Substitutions in a minibinder against a Youngiibacter CobW/HypB/UreG protein

The target is a CobW/HypB/UreG nucleotide-binding domain-containing protein from Youngiibacter, or possibly one domain of it.

Target sequence: MRTPVFVMAGFLDSGKTTLAREVLKRSGKPEEWLIIVCEHGDEDYGNEYETVSIEAMEDLDSRFFEHIIERYPERKVLLEYNGTWPLTSLYQIGLPPGMVIQNVTYVLDGSTSEAYIRNMGPMLLEQMNFADCFSFTKGYPEEKVIWLLKQLNQRAAMEDTDSVEGMGRIAEGFREYRVRTLRDWISISMIITSICIMAYHYVNSF

Starting binder sequence: SKEETKEELFKLHQKLVDAAKSFLKNGDEEDFEEAVSLFIQMLEVVVKSGDKELQELVASVLDYNFKKFFGN

Predicted complex (target, then binder):
């Protein structure tokens, strides 16, 4: 059984919950989702979504995720991560078999200045380094800010939540899919080779 | 004998495909490890068979797959 985990990172008041709700509206039925909330803002997910709150970083551990899979075995997970917790800690948990972090979006208030970003500590910049996408709320950042973010993370997409096209691409990142790993390609190669061995023997049976 | 080689490869083939398909679906590392072990066993049978045409076929398929998956 596969349980995809989609991570919303960024500071409190960046618009994480608002964006998450908009993505969830585009992402199937509420009963398909479990929301793990590690930081509480002014907005919540209402009664239609099953939610679980984690108040301390040490409670987000392998035992917690084992319990999640046991209790909610077929749900996709949206993880609203705490803006001050290192993402390295999440990757170090040792997630249960079949649970995979599929996508990390970093939500950033578009009015954030270059100076503010340069004065962020290494721990906070770490979340930016892990992002697959920067999702900008409350306007699109100045070119200097975009340039700085690209120096921190050259591979992440840059999307404007006020753009129809940008919001669409953000939501695509929350669809269940599995990026093929080297092990997936090796597995396919082994299957193909095995089939070729069988075909050889069928054609050359005598 | 050639018939014994064929029967052994067929049994390994069935187990390999099951483990590898399970890995592709679930991402379970134990399934991948089992698939690799079974594939290595198949390769050992191919080598011990002494069948040069089969050995060349296997080498060609692996080379083709490598180029397809990791070539431009």
């Amino acid at each position: 059984m596969r349980t995809p985990v989609f991570v919303m990172a960024g500071f409190l008041d960046s618009g994480k919950t608002t964006l998450a709700r908009e993505v969830l509206k585009r992402s199937g039925k509420p009963e398909e989702w479990l929301i793990i909330v590690c930081e509480h803002g002014d907005e919540d997910y209402g009664n239609e979504y099953e939610t679980v709150s984690i108040e301390a970083m040490e409670d987000l551990d392998s035992r917690f995720f084992e319990h999640i899979i046991e209790r909610y075995p077929e749900r996709k997970v949206l993880l609203e991560y705490n803006g001050t917790w290192p993402l390295t800690s999440l990757y170090q948990i040792g997630l249960p078999p079949g649970m995979v972090i599929q996508n990390v979006t970093y939500v950033l208030d578009g009015s954030t200045s270059e100076a503010y970003i340069r004065n962020m500590g290494p721990m906070l910049l770490e979340q930016m380094n892990f992002a697959d996408c920067f999702s900008f709320t409350k306007g699109y950042p100045e070119e200097k800010v975009i340039w700085l973010l690209k120096q921190l993370n050259q591979r992440a997409a840059m999307e404007d939540t006020d753009s129809v096209e940008g919001m669409g691409r953000i939501a695509e990142g929350f669809r269940e899919y599995r990026v093929r790993t080297l092990r997936d390609w090796i597995s396919i190669s082994m299957i193909i080779t095995s089939i070729c061995i069988m075909a050889y023997h069928y054609v050359n049976s005598f | 004998s050639k018939e014994e080689t064929k029967e052994e490869l067929f049994k390994l083939h069935q187990k390999l495909v099951d483990a590898a398909k399970s890995f592709l679906k679930n991402g379970d590392e134990e399934d991948f490890e089992e698939a690799v072990s079974l594939f290595i066993q198949m390769l050992e049978v191919v080598v011990k068979s002494g069948d040069k045409e089969l050995q060349e076929l296997v080498a060609s398929v692996l080379d083709y797959n490598f180029k397809k998956f990791f070539g431009n």

All structures and binding effects described here come from computation, not from measurement.

The first variant of the binder is N26H+F39K. N26 has no steady contact with the target, while F39 rests against the target's M190 and T193. Should we worry that this pair might wreck binding?

Yes, binding is predicted to worsen greatly, and the starting design remains the parent sequence. The variant has no reliable bound structure. A likely reason is that lysine brings a charge to a largely nonpolar patch suited to an aromatic ring, although N26H may contribute.

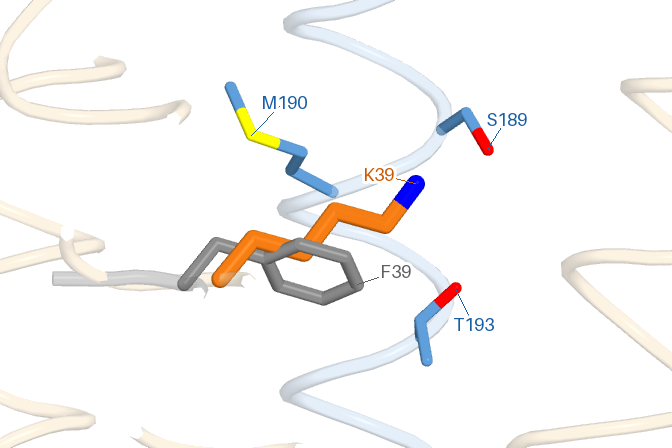
F39K is overlaid on the parent's pose near target S189, M190 and T193, with the old side chain gray, the new one orange and target residues blue. Only one of the repeated predictions is pictured each time, with dashes for its possible hydrogen bonds; some don't hold up in repeat predictions, and the text doesn't count them.

Binder A35 only grazes the target's M190, and binder M42 lies against its S194 and I197. Does A35W+M42H make this a weaker binder?

Yes, a much weaker one by prediction, so the parent sequence stays. No dependable pose emerges. Tryptophan may be too large for the space alanine occupies, and histidine is a more polar, less adaptable partner for target I197 than methionine is.

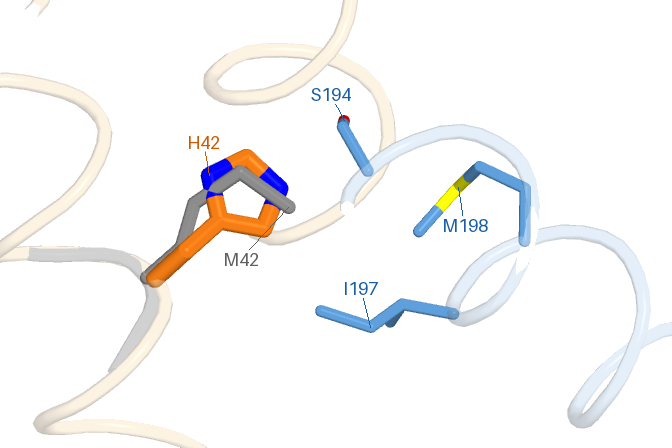
M42H is overlaid on the parent's pose beside target S194, I197 and M198.

Binder L24 sits against target D184, S187 and I188, and binder F32 covers target R183 and I186. Is L24W+F32D positive, negative or null for affinity?

Strongly negative, most likely, by the computation, and the pair is dropped. The variant's placement on the target is uncertain. Aspartate could in principle pair with target R183, but it cannot cover I186 as a ring does, and tryptophan may crowd the leucine's site.

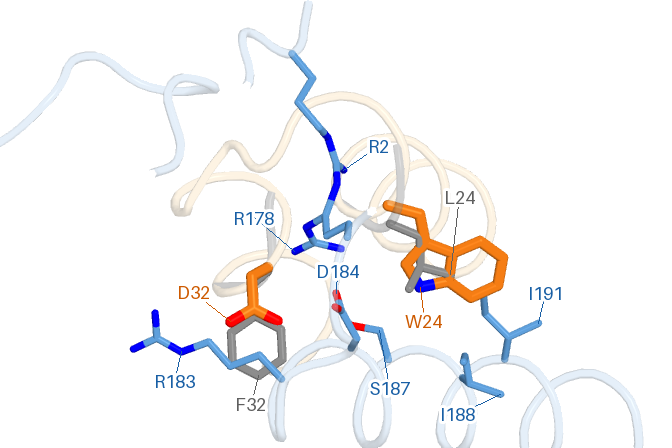
L24W and F32D are overlaid on the parent's pose, with target R183, D184, S187 and I188 among the residues drawn.

Binder H13 hydrogen-bonds to target S194 and also touches I195 and M198. Is there cause to fear for binding if it is replaced along with L24, the neighbor of target I188, in H13F+L24A?

Yes, binding is expected to suffer, and the parent sequence is kept. There is no trustworthy structure to inspect. Phenylalanine keeps a ring but cannot hydrogen-bond to the serine, while alanine gives up most of leucine's nonpolar surface. Either loss could be responsible.

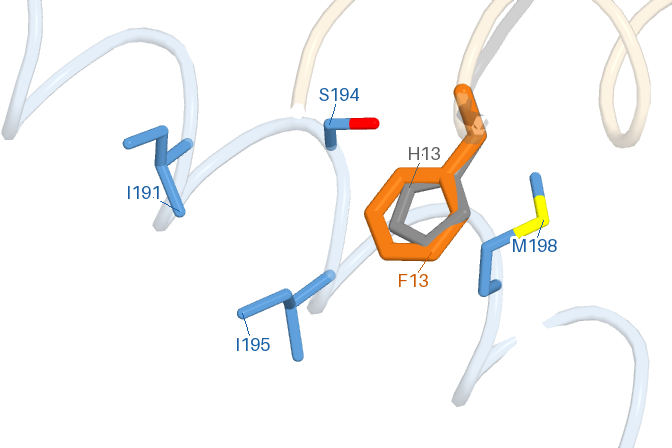
H13F is overlaid on the parent's pose next to target I191, S194, I195 and M198.

Binder L9 leans on target H201, and F39 on target M190 and T193. Would L9D+F39V weaken the interaction?

Yes, it is predicted to be weaker and is not carried forward. D9 hydrogen-bonds to target H201 but also lies against I197 and M198, nonpolar surroundings for a carboxylate. V39 keeps the target's M190 and loses T193. The new hydrogen bond apparently does not repay the partly buried charge, the smaller side chain, or both.

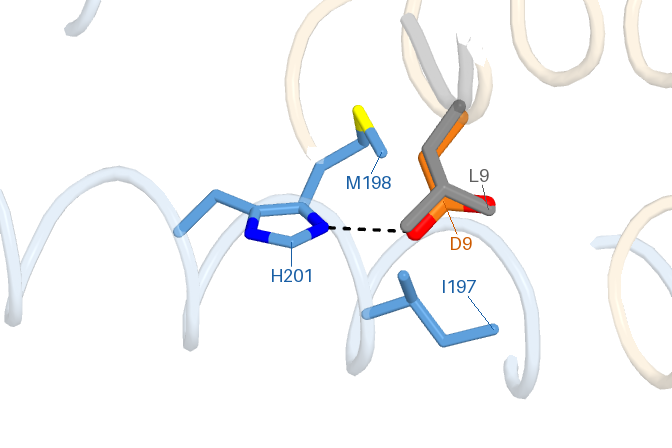
L9D is shown with target I197, M198 and H201, with the parent laid onto the variant's pose.

Binder A35 lies at the edge of target M190, and binder L57 rests on target Y200. How does A35I+L57A rate for affinity: positive, negative or null?

Negative, in the model, leaving the parent sequence in place. No convincing pose is found. Alanine at 57 probably leaves the tyrosine less covered. Isoleucine, like tryptophan before it, may be too bulky at 35, though neither is tested alone.

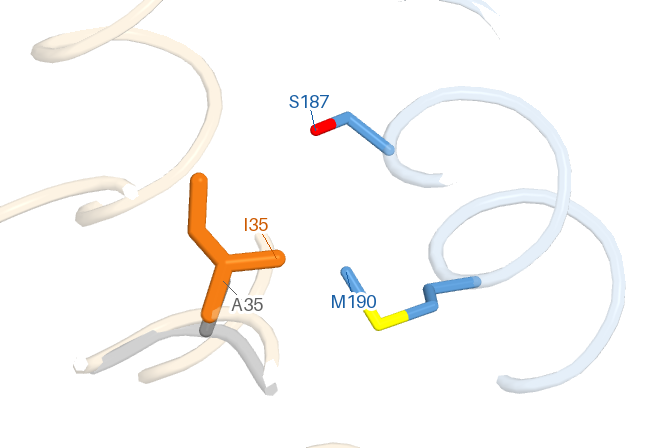
A35I is overlaid on the parent's pose near target S187 and M190.

Neither S22 in the binder's first helix nor L38 in its second touches the target consistently. Might S22G+L38A damage binding?

No, it is predicted to enhance it, and this variant becomes the parent sequence. G22 and A38 make no steady target contact either. Elsewhere, binder N65 gains a hydrogen bond to the backbone of target S189, and binder E29 stops lying against target R183 while keeping their salt bridge. The helices may settle a little differently, but the contacts do not really explain the gain.

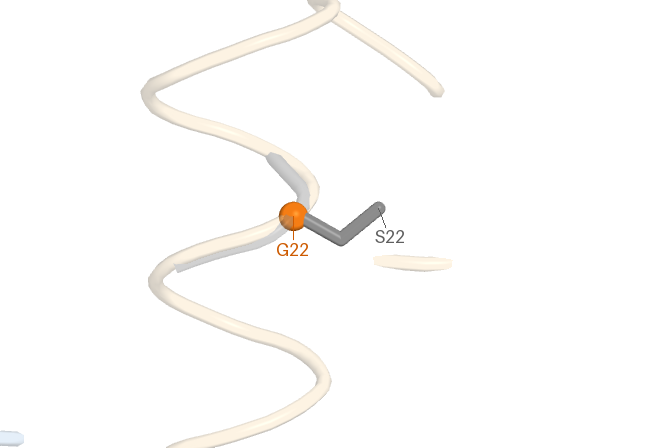
S22G is shown with the earlier binder laid onto the new pose, and no target residue is close enough to be drawn.

Binder K6 touches target H201, and binder L62 touches target T193. Does K6P+L62F give a weaker binder than the new parent sequence?

Yes, the computed binding is weaker, so both substitutions are discarded. P6 and F62 only brush those same partners, and binder N65 loses its hydrogen bond to the target's S189 backbone. Proline may disturb the first helix, and phenylalanine may fit less neatly than leucine.

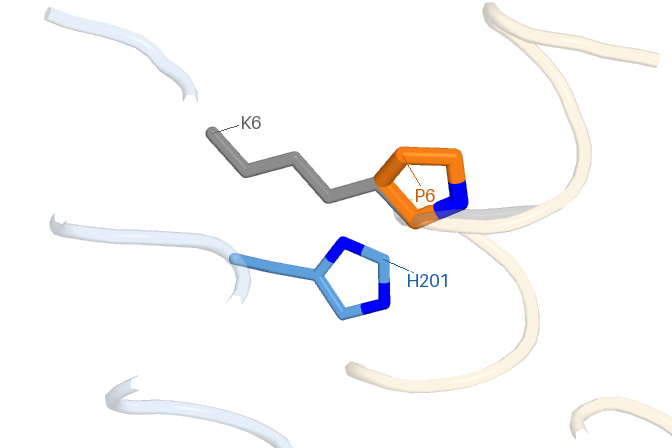
K6P is shown beside target H201, with the parent laid onto the variant's pose.

Binder H13 has its hydrogen bond to target S194, and binder E29 forms a salt bridge with target R183. Would you rate H13M+E29Y as positive, negative or null?

Negative is the prediction, and the parent sequence stands. M13 touches target S194, I195 and M198 and now reaches F130, but the hydrogen bond is gone. Y29 lies against target R183 with no charge to pair with it. Added nonpolar contact seems a poor exchange for these polar interactions.

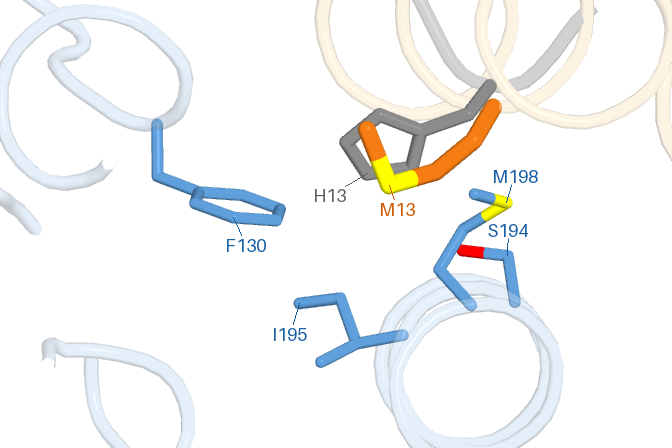
H13M is shown among target F130, S194, I195 and M198.

Binder F23 lies against target R183 and D184, and L62 against target T193. Is F23M+L62F a threat to binding?

Yes, modelled binding declines, and the pair is set aside. M23 keeps target R183 and hydrogen-bonds through its backbone to R178, but loses D184. F62 leaves target T193 and merely skims S189. Both variants containing L62F fare worse and lose binder N65's hydrogen bond to the S189 backbone, which casts suspicion on that substitution without isolating it.

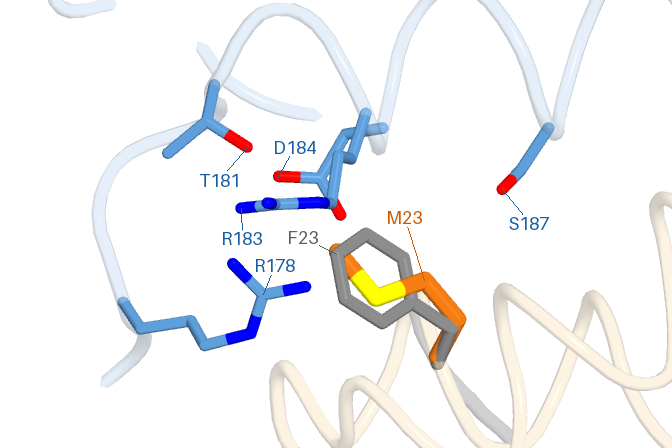
F23M is shown near target R178, R183 and D184, with the parent laid onto the variant's pose.

Binder F32 covers target R183 and I186, while binder N65 touches target S189 and hydrogen-bonds to its backbone and to T193. Is the F32V+N65L variant a weaker binder?

Yes, far weaker in the prediction, so the parent sequence is unchanged. V32 loses both partners and only just reaches target S187. L65 touches target S189 and I192, but its side chain cannot hydrogen-bond. The results suggest that nonpolar character alone is not enough, with size mattering at 32, a polar group at 65, or both.

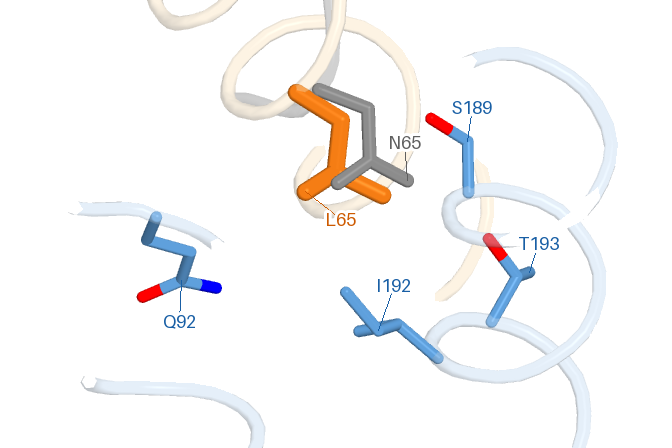
N65L is shown near target Q92, S189, I192 and T193, with the parent laid onto the variant's pose.

Binder A20 sits against target I191, and F23 against target R183 and D184. What is the effect of A20L+F23Q on affinity: positive, negative or null?

Very negative, as computed, and neither substitution is kept. L20 touches target S187 as well as I191. Q23 hydrogen-bonds to target D184 and, through its backbone, to R178, but no longer lies against R183. Binder L24 loses target S187, and binder E29 loses its salt bridge. Leucine may wedge this end of the interface apart, and glutamine has no ring to lay against the arginine.

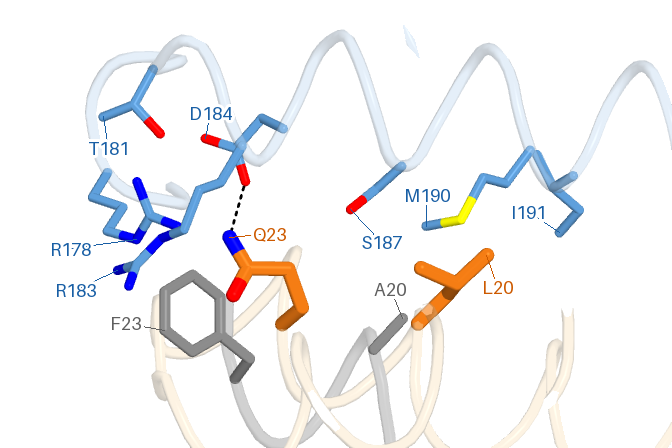
A20L and F23Q are shown with target R178, R183, D184, S187 and I191.

Binder A35 is just within reach of target M190, and N65 hydrogen-bonds to target S189 and T193. Should A35F+N65Y make us nervous about binding?

Yes, a large loss is predicted, and the parent sequence is retained. The variant finds no reliable position on the target. Every larger residue tried at 35 comes with this problem, which suggests a tight space, though each has a companion substitution. Tyrosine is also probably too long to reproduce asparagine's hydrogen bonds.

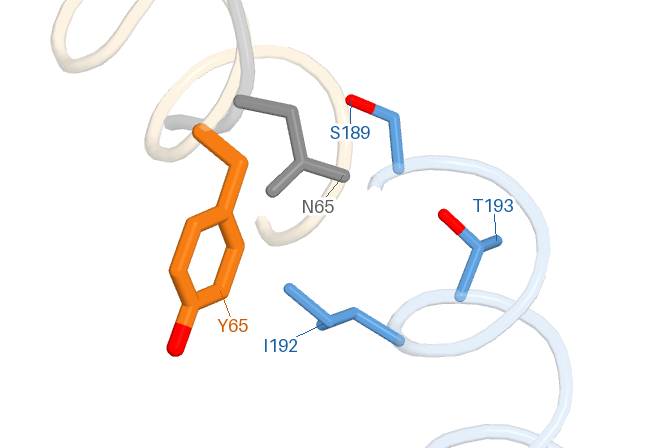
N65Y is overlaid on the parent's pose beside target S189, I192 and T193.

Binder H13 and M42 both touch target S194, with H13 extending to I195 and M198, and M42 to I197. Does H13E+M42Y reduce the strength of binding?

Yes, it is expected to fall sharply, and the variant is dropped. Its bound structure is too uncertain to read. Glutamate would put a charge beside nonpolar target side chains, and tyrosine, like histidine earlier, may be too rigid for the methionine's site.

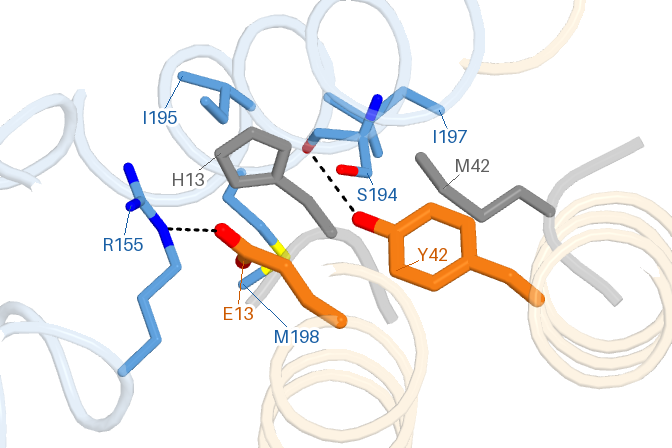
H13E and M42Y are shown with target R155, S194, I195, I197 and M198.

Binder Q14 touches target R155 and hydrogen-bonds to the backbone of Q154 and R155. Binder Y64 grazes target L95, P96 and P97. Is Q14I+Y64F positive, negative or null for affinity?

Strongly positive, by prediction, and it becomes the parent sequence. I14 now rests on target L152, and F64 on target Q92. Binder K21 gains contact with target R155, as does binder L54 with target H201. Pairing isoleucine with leucine may be worth more than glutamine's hydrogen bonds, and losing the hydroxyl may let the ring at 64 settle better. The credit cannot be divided between them.

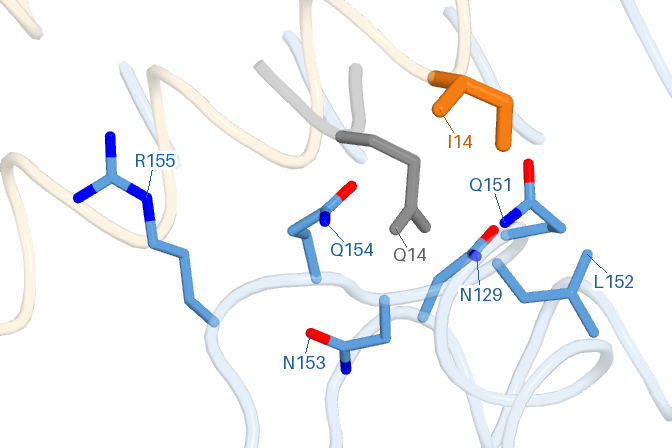
Q14I is shown beside target N129, Q151, L152, N153, Q154 and R155.

Binder E3 has no steady target contact, while binder D18 lies against target R155 and forms a salt bridge with it. Could E3T+D18E spoil binding?

Yes, predicted binding is much worse, so the parent sequence holds. Neither T3 nor E18 contacts the target steadily. Binder K21, V46 and F64 also lose touch with target R155, I197 and Q92, respectively. Glutamate keeps the charge, but its extra length may prevent a close fit to this target loop. An indirect effect of E3T remains possible.

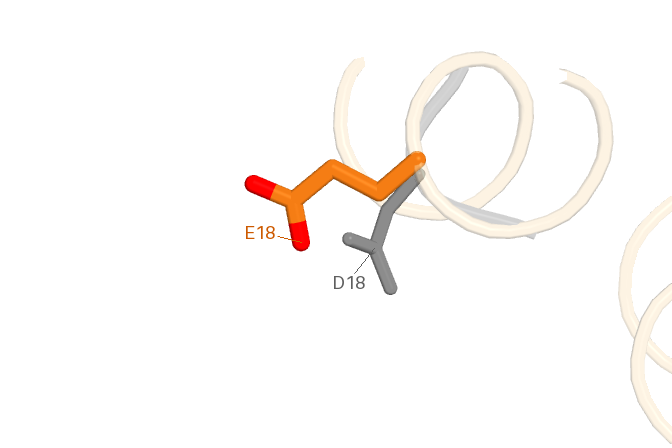
D18E is shown with the parent laid onto the variant's pose, and no target residue is near enough to be drawn.

Binder K21 forms a salt bridge with target D132, hydrogen-bonds to the F130 backbone and touches R155. Binder F69 lies against target W185, I188 and S189. Does K21L+F69V make a weaker binder?

Yes, a much weaker one in the model, and it is not adopted. L21 touches target F130 and I191 but makes neither polar interaction. V69 keeps only target W185, which neighboring binder F70 no longer touches. The loss plausibly reflects the missing amine at 21, the missing aromatic surface at 69, or both.

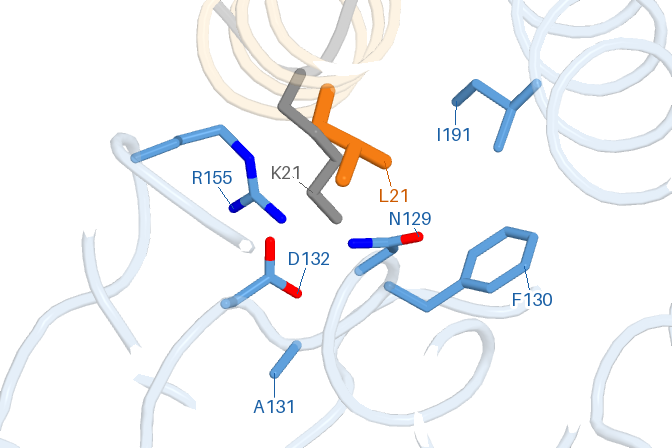
K21L is shown with target N129, F130, A131, D132, R155 and I191.

Binder D18 pairs with target R155, and F23 lies against target R183 and D184. How would you rate D18N+F23H: positive, negative or null?

Positive, most likely, according to the computation, and both substitutions are carried forward. N18 gives up the salt bridge, instead touching target Q154 and hydrogen-bonding to its backbone. H23 stays against target R183 and hydrogen-bonds to D184. Histidine may suit this site by combining the two interactions, where methionine and glutamine each offered just one. At 18, a short polar side chain may matter more than charge. Neither substitution is tested alone.

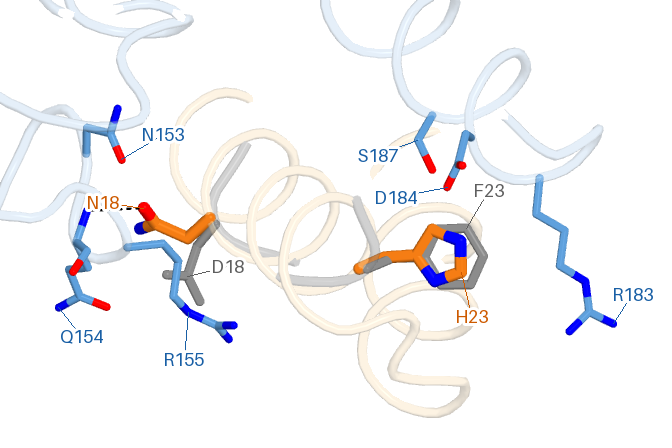
D18N and F23H are shown with target N153, Q154, R155, R183, D184 and S187.

The best design overall carries Q14I+D18N+S22G+F23H+L38A+Y64F. It is predicted to bind far better than the starting design, and its interface is modelled with confidence.

Final binder sequence: SKEETKEELFKLHIKLVNAAKGHLKNGDEEDFEEAVSAFIQMLEVVVKSGDKELQELVASVLDFNFKKFFGN

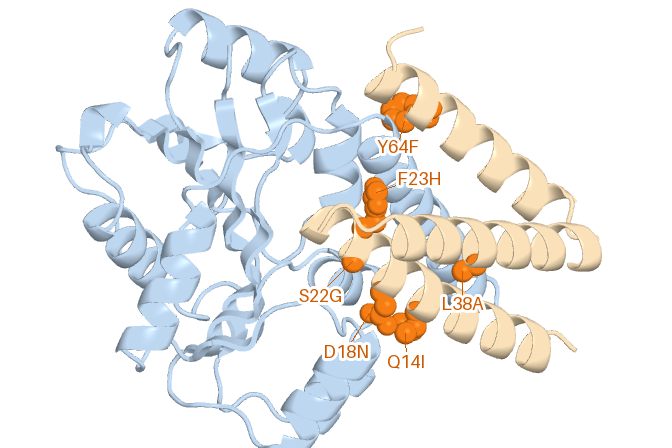
The whole final complex is shown with the target pale blue, the binder pale orange and the side chains that differ from the start as orange spheres.

The predictions favor a binder that covers the target's helix from L182 to H201 with well-fitted, mostly nonpolar side chains. Because the substitutions come in pairs, the preference at any one position is an inference. Aromatic rings suit binder 32 over target R183 and I186, binder 39 over M190 and T193, and binder 69 over W185 and I188. Methionine suits binder 42 beside target I197, and leucine suits binder 9, 24, 57 and 62, facing target H201, I188, Y200 and T193. At the margins, the favored design places I14 on target L152 and F64 on target Q92.

Polar side chains are favored where they have a specific partner: binder H13 with target S194 and N129, N18 with the Q154 backbone, K21 with D132, H23 with D184, E29 with R183, and N65 with S189 and Q92. The predictions argue against enlarging binder A20 or A35, shrinking the large nonpolar residues at the interface, putting charges against the target's nonpolar surface, and replacing binder H13, K21 or N65 with side chains that cannot make their hydrogen bonds.